The nanobody covers an acidic strand of its target, an Amphi-Trp domain-containing protein from Streptomyces, along with part of the neighbouring sheet and one face of a nearby helix.

Target sequence: MTQIEVRVTGGADSEEELRSLLRWLKADDDIGRGVHGVLASSEPARPDHLGVLLDLISLGVSGGLSAAQLSLAIDQWRAGRRGARRVTLRRDGWEIEVDGADARTVREIAELLREHTDEEQGDAGGPA

Starting nanobody: EVQLLESGGGEVQPGGSLRLSCAASGFTISGYYMSWYRQAPGKQREWVSTIRLYDITEYAESVKGRFTISRDNAKNTLYLQMSSLRAEDTAVYYCAAREVKRIGGVYVSRLGYYYWGQGTLVTVKP

The two are predicted to dock like this:
């Protein structure tokens, strides 16, 4: 099970957009059985415990489901929304921003990500 | 060689304004995700704002409505307009650049692989 952080910008209500996207992914005939998601917050809990808006999906992905398949399903959801939406996927030190894609483009990205998974991740610091 | 040089820091009263600049050389900022980070004494560096391709902007919740990120591609310079400054905004502000590869309508980048400036100090008097 691989965990992917999914964020959406460009909508008026971030939580509503995330719930809509999660329903879309779960309902997809090709990927729905391989995804498990919950809405989460990127900010830690605050001492006053005021409600914090949920701003990401923590998405568990099982079986051979790839970032490429997710990107295609996300692009279909995005294309059906009125107004611009930007969807970002983060995993293992990589960030992918989806702004329109076809299957060939997404396959090329999957190959790029595979080529870099053999590198040790550096702890890149701040200013020198 | 890549360089990022911040300027515009200084002392300011609460409620005041400053504009920070970051002059870039060795690369063209229009092809990068450009960001401001800040680090207060004794604290971890925190993200402030990012301007993505097509000038799509994002802000940390603590600065929304008070700070504006922008850039001038002809001068290869990133800006941060700060207003309504508060004591908690006191920090060293850093310019950062993250390379992005464009593949059709998808943009791919590596987190944690940034070019960094040397920083400029902003002090908001209590």

Every verdict on binding here comes from a prediction, as does every structure, and nothing is measured. Residues are numbered sequentially along each chain, not by an antibody scheme.

At the start, CDR3 lies along the target like an extra strand. Binder G105, Y107, S109 and L111 make backbone hydrogen bonds with target D99/G100, E97, E95 and G93, respectively. Binder R52 and R98 form salt bridges to target E95, and R52 also reaches E97. Each round makes one or more swaps in the parent sequence, meaning the best design so far.

## Round 1: Y54G

Y54G — predicted call: better. This CDR2 tyrosine only grazes target R86 and D99, and glycine keeps a faint contact with R86. Elsewhere, binder E58 comes to rest against target T9. Dropping a bulky ring that does little may let CDR2 settle more comfortably. G54 joins the parent sequence.

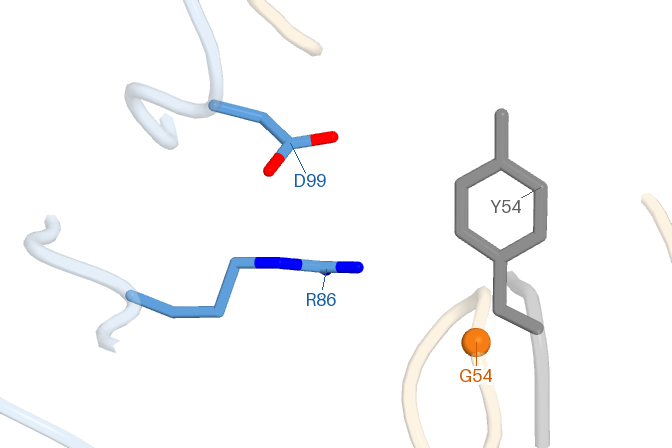
Y54G beside target R86 and D99, with the old side chain in gray, the new residue in orange and target residues in blue. These views use one predicted model apiece and draw its polar contacts as dashes; the text goes by what most predictions agree on, which may be fewer bonds.

## Round 2: I103V

If I103V is made, the binder is expected to bind about equally well. In CDR3, isoleucine leans on helix residue E108 of the target, while the shorter valine meets target I109 instead. Either branched hydrophobe seems to serve. Binder E58 also leaves target T9 at no evident cost, so that contact probably doesn't explain the previous gain alone. The parent sequence keeps I103.

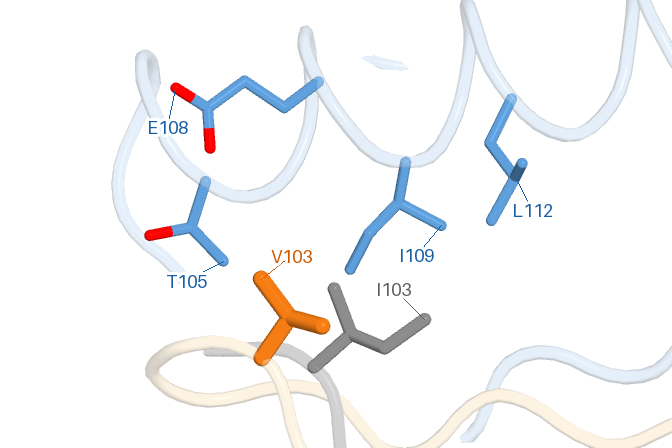
I103V with target T105, E108, I109 and L112.

## Round 3: I103N and V108Y

Basically, I103N with V108Y pushes predicted binding sharply downward. In the parent sequence, I103 touches target E108, and V108, also in CDR3, sits against target W94 and L112. The variant cannot be placed reliably, so its contacts are unknown. Asparagine may be too polar or tyrosine too large, but the pair doesn't separate these possibilities. Neither is kept.

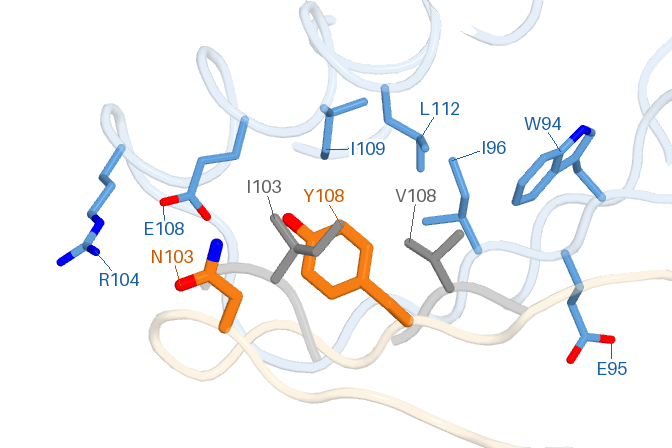
I103N and V108Y laid onto the earlier design's pose, near target W94, I96, E108, I109 and L112.

## Round 4: G104Y

G104Y — computed call: far worse. This CDR3 glycine hydrogen-bonds through its backbone to target E108, and with tyrosine no trustworthy binding arrangement emerges. Glycine fits tight spaces and allows backbone angles that other residues resist, and either property could matter here. G104 stays.

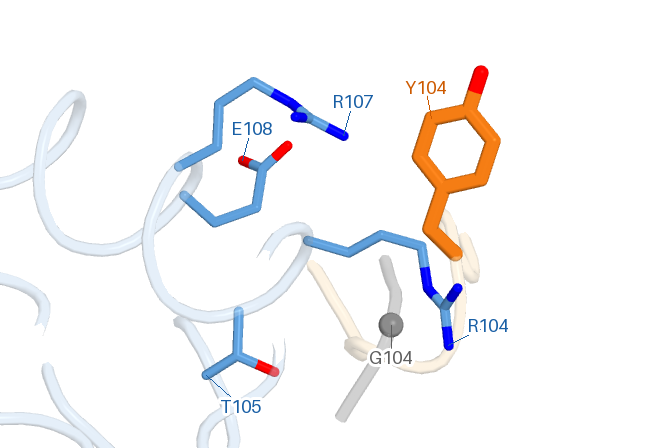
G104Y with target R104, T105, R107 and E108.

## Round 5: L111H

With L111H, the binder is predicted to bind much worse. The CDR3 leucine nestles against target R90, G93 and E95 while pairing its backbone with G93. The histidine variant has no dependable placement. A flat, polar ring is plausibly a poor substitute for leucine against the hydrocarbon stems of arginine and glutamate. The swap is dropped.

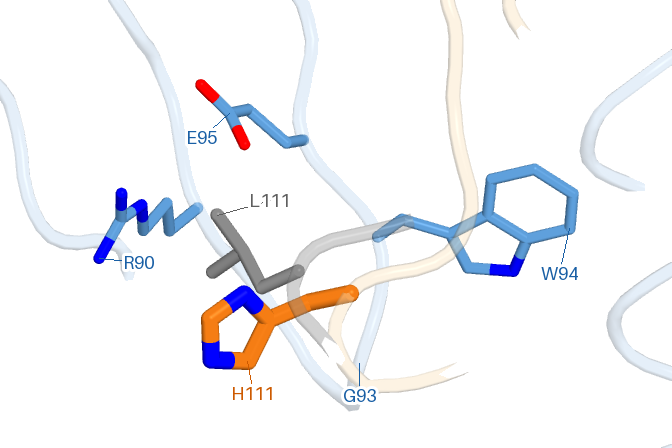
L111H with target R90, G93, W94 and E95.

## Round 6: I56P and Y107F

Together, I56P and Y107F move modelled binding essentially nowhere. In CDR2, isoleucine contacts target T9 and R86, whereas proline keeps only R86. In CDR3, phenylalanine preserves tyrosine's backbone bond to target E97 and its packing against E97 and D99, suggesting that the hydroxyl is dispensable. Binder V106 loses touch with target V98. The parent sequence is unchanged.

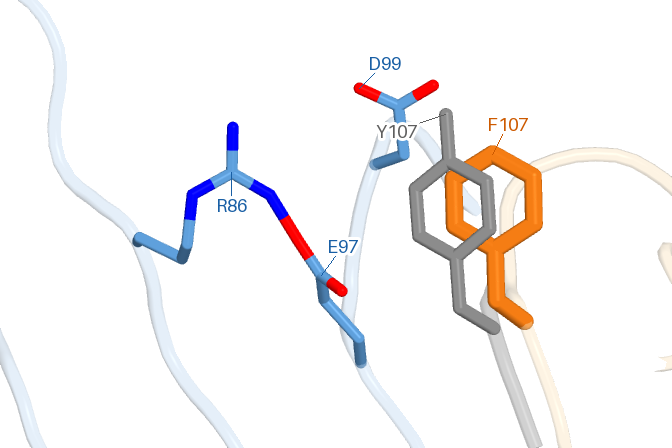
Y107F with target R86, E97 and D99.

## Round 7: G54F and V108A

G54F plus V108A — predicted call: far worse. Binder G54 only brushes target R86, while V108 lies against target W94 and L112. The variant finds no convincing position on the target. Alanine would give up hydrophobic packing and phenylalanine might crowd CDR2, though this round alone cannot say which matters. Both are discarded.

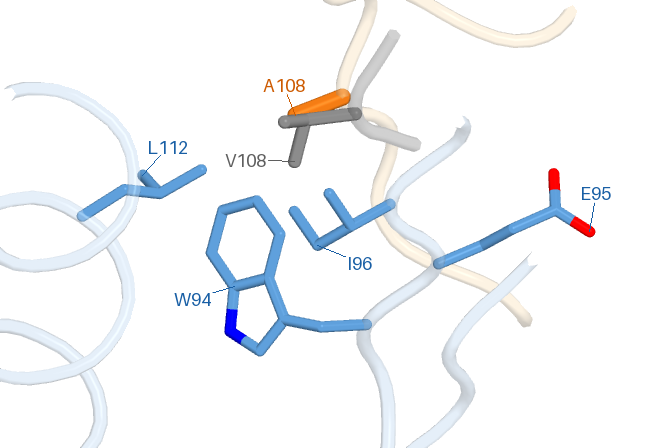
V108A with target W94, E95, I96 and L112.

## Round 8: G104S

If G104S is made, the binder is expected to bind far worse. Glycine's backbone bond to target E108 gives way to a serine hydrogen bond with E108 and a backbone bond to target T105. That looks reasonable locally, but the neighbours pay: binder G105 loses its bonds to target G100 and T105, and binder V106 comes away from target V98. Even a small side chain appears to distort this stretch of the loop, so glycine remains.

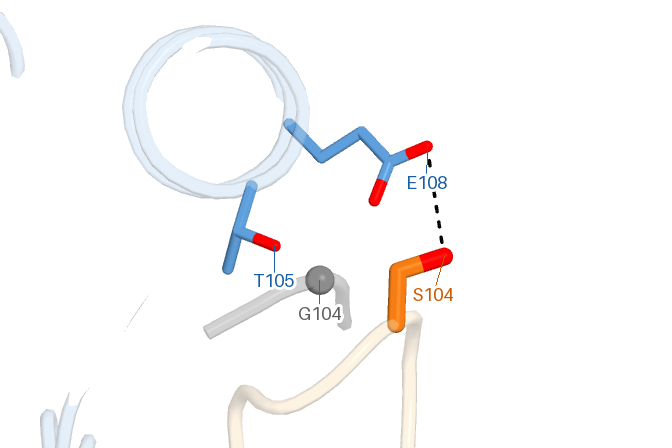
G104S with target T105 and E108.

## Round 9: Y33R and S109R

Basically, Y33R with S109R drives computed binding steeply downward. Y33 in CDR1 hydrogen-bonds to target E97, and S109 in CDR3 pairs backbones with target E95. Arginines might seem natural partners for those glutamates, yet the variant yields no reliable complex. Binder R52 and R98 already serve this acidic patch, so more long, positive side chains could bring crowding and repulsion. Neither swap can be singled out, and neither carries forward.

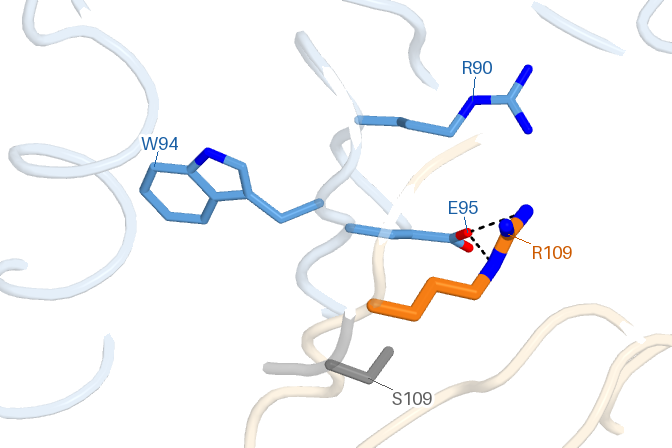
S109R with target R90, W94 and E95.

## Round 10: G105S

G105S — modelled call: better. Serine retains this CDR3 glycine's backbone bonds to target D99, G100 and T105. It also fits against G100 and adds backbone and side-chain hydrogen bonding to target D102. A small hydroxyl suits an aspartate at close range, which likely helps anchor the loop. Meanwhile, binder V106 and V108 shift onto target E108, leaving target I109 and L112, respectively. S105 enters the parent sequence.

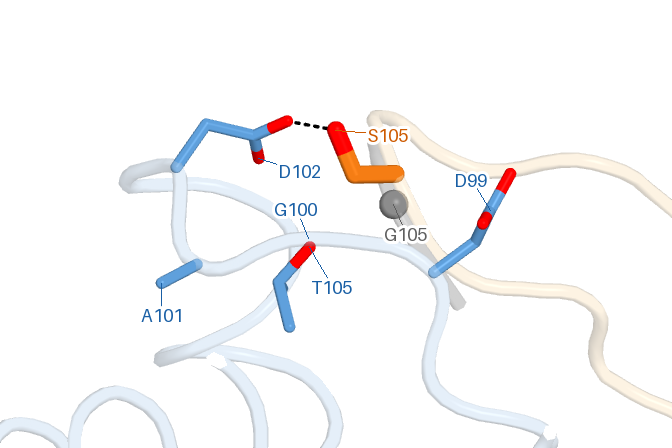
G105S with target D99, G100, A101, D102 and T105.

## Round 11: S109H

Make S109H and the binder is predicted to bind much worse. Serine's backbone pairs with target E95, whereas the histidine variant's placement is too uncertain to read. Histidine could in principle make the same bond, so the contacts don't explain the loss. Limited room is one inference that also fits the earlier arginine variant. S109 is retained.

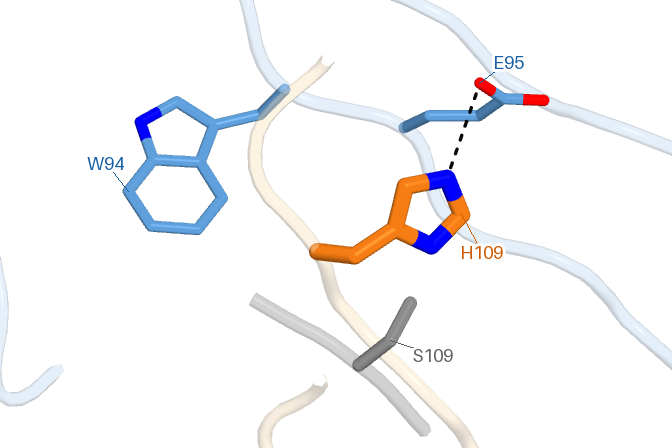
S109H with target W94 and E95.

## Round 12: G104L

G104L sends expected binding a long way downward. In the current parent sequence, G104 only skims target D102, R104 and T105, yet leucine leaves the binder without a credible fit. Aromatic, small polar and aliphatic replacements all do badly, which points to glycine's role in shaping the loop more than to any contact of its own. The swap is set aside.

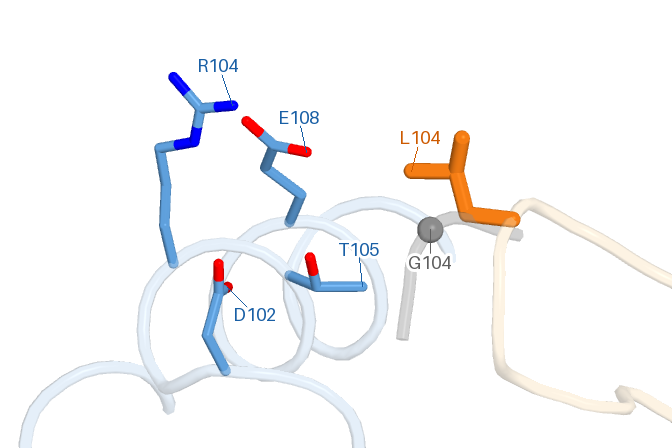
G104L with target D102, R104, T105 and E108.

## Round 13: V106A and V108I

V106A plus V108I — predicted call: better. Binder V106 touches target I96, E97, V98, T105 and E108, while alanine touches only T105 and gains a backbone bond to it. Binder I108 keeps valine's contacts with target W94 and E108 and extends to I96. Nearby, binder S105 settles against target D99 but loses its backbone bond to G100.

Hydrophobic bulk effectively moves along CDR3, with isoleucine picking up the I96 contact that alanine gives up. That may seat the loop better between strand and helix, though the credit belongs to the pair. Both swaps join the parent sequence.

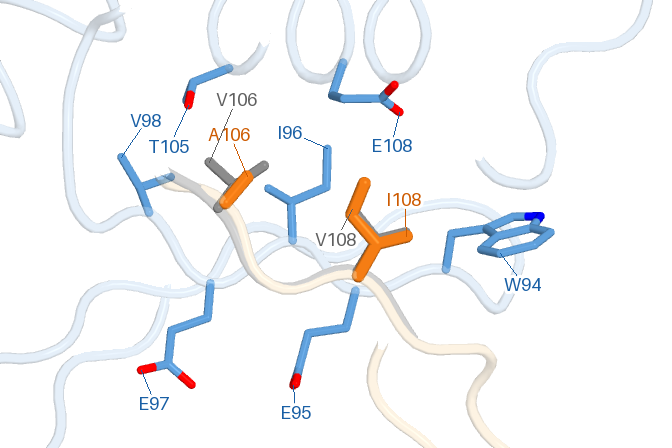
V106A and V108I with target W94, I96, E97, V98, T105 and E108.

## Round 14: G54F

If G54F is made alone, the binder is computed to bind about equally well. Like glycine, phenylalanine makes only glancing contact with target R86. This makes V108A the likelier culprit in round 7, although the parent sequence now differs. It also means that ring size alone is a weak explanation for round 1, whose gain the contacts leave unresolved. G54 stays.

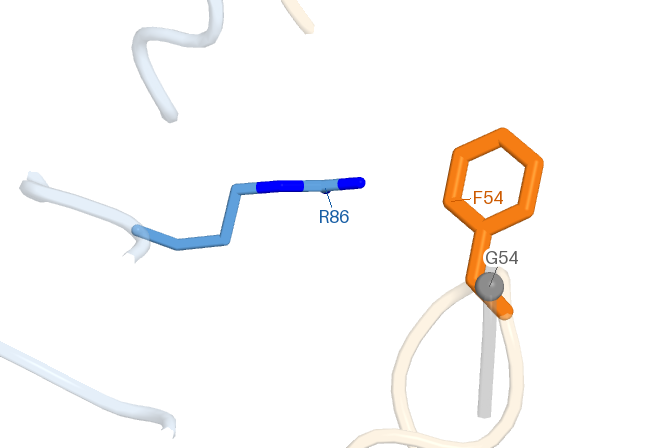
G54F with target R86.

## Round 15: A106R

Basically, A106R pushes predicted binding far downward. Alanine tucks against target T105 and bonds to it through the backbone, while the arginine variant cannot be positioned with confidence. Since valine and alanine are both accommodated, the space between strand and helix probably suits a compact, nonpolar residue over a long, charged one. A106 is kept.

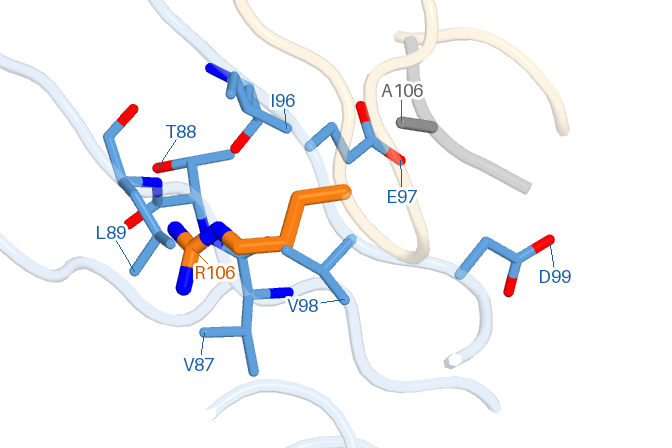
A106R laid onto the earlier design's pose, near target V87, L89, I96, E97 and V98.

## What this target wants

The best design overall comes from round 13. It carries Y54G, G105S, V106A and V108I, and is predicted to bind far better than the start, with a confidently modelled interface.

Final nanobody: EVQLLESGGGEVQPGGSLRLSCAASGFTISGYYMSWYRQAPGKQREWVSTIRLGDITEYAESVKGRFTISRDNAKNTLYLQMSSLRAEDTAVYYCAAREVKRIGSAYISRLGYYYWGQGTLVTVKP

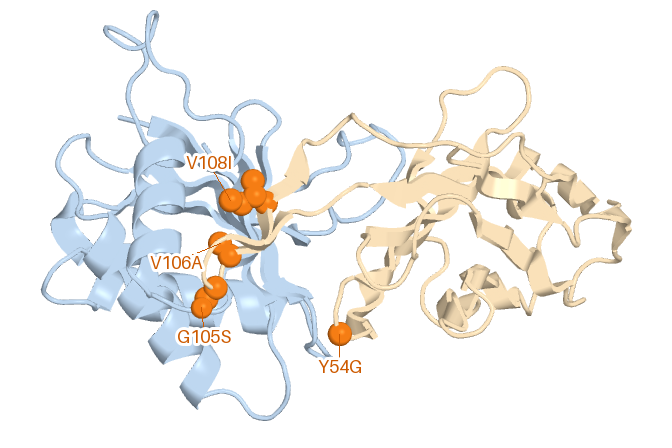
The whole final complex, with the target in pale blue, the binder in pale orange and side chains that differ from the start as orange spheres.

The predictions favor a CDR3 that extends the target's sheet, with binder S105, Y107, S109 and L111 pairing backbones with target D99, E97, E95 and G93. Along that loop, they favor isoleucine or valine at 103, glycine at 104, serine at 105 to reach target D102, and an aromatic ring at 107. A small residue at 106 combined with isoleucine at 108 does best, the latter covering target W94 and I96. Serine at 109 and leucine at 111 are worth keeping.

Binder Y33, R52 and R98 supply polar partners for target E95 and E97, although none is tested alone. Binder positions 54 and 56 look more forgiving. The predictions argue against any side chain at 104, arginine at 106, and histidine at 109 or 111. With less certainty, because those swaps come in pairs, they also discourage arginine at 33 or 109, asparagine at 103, and alanine or tyrosine at 108.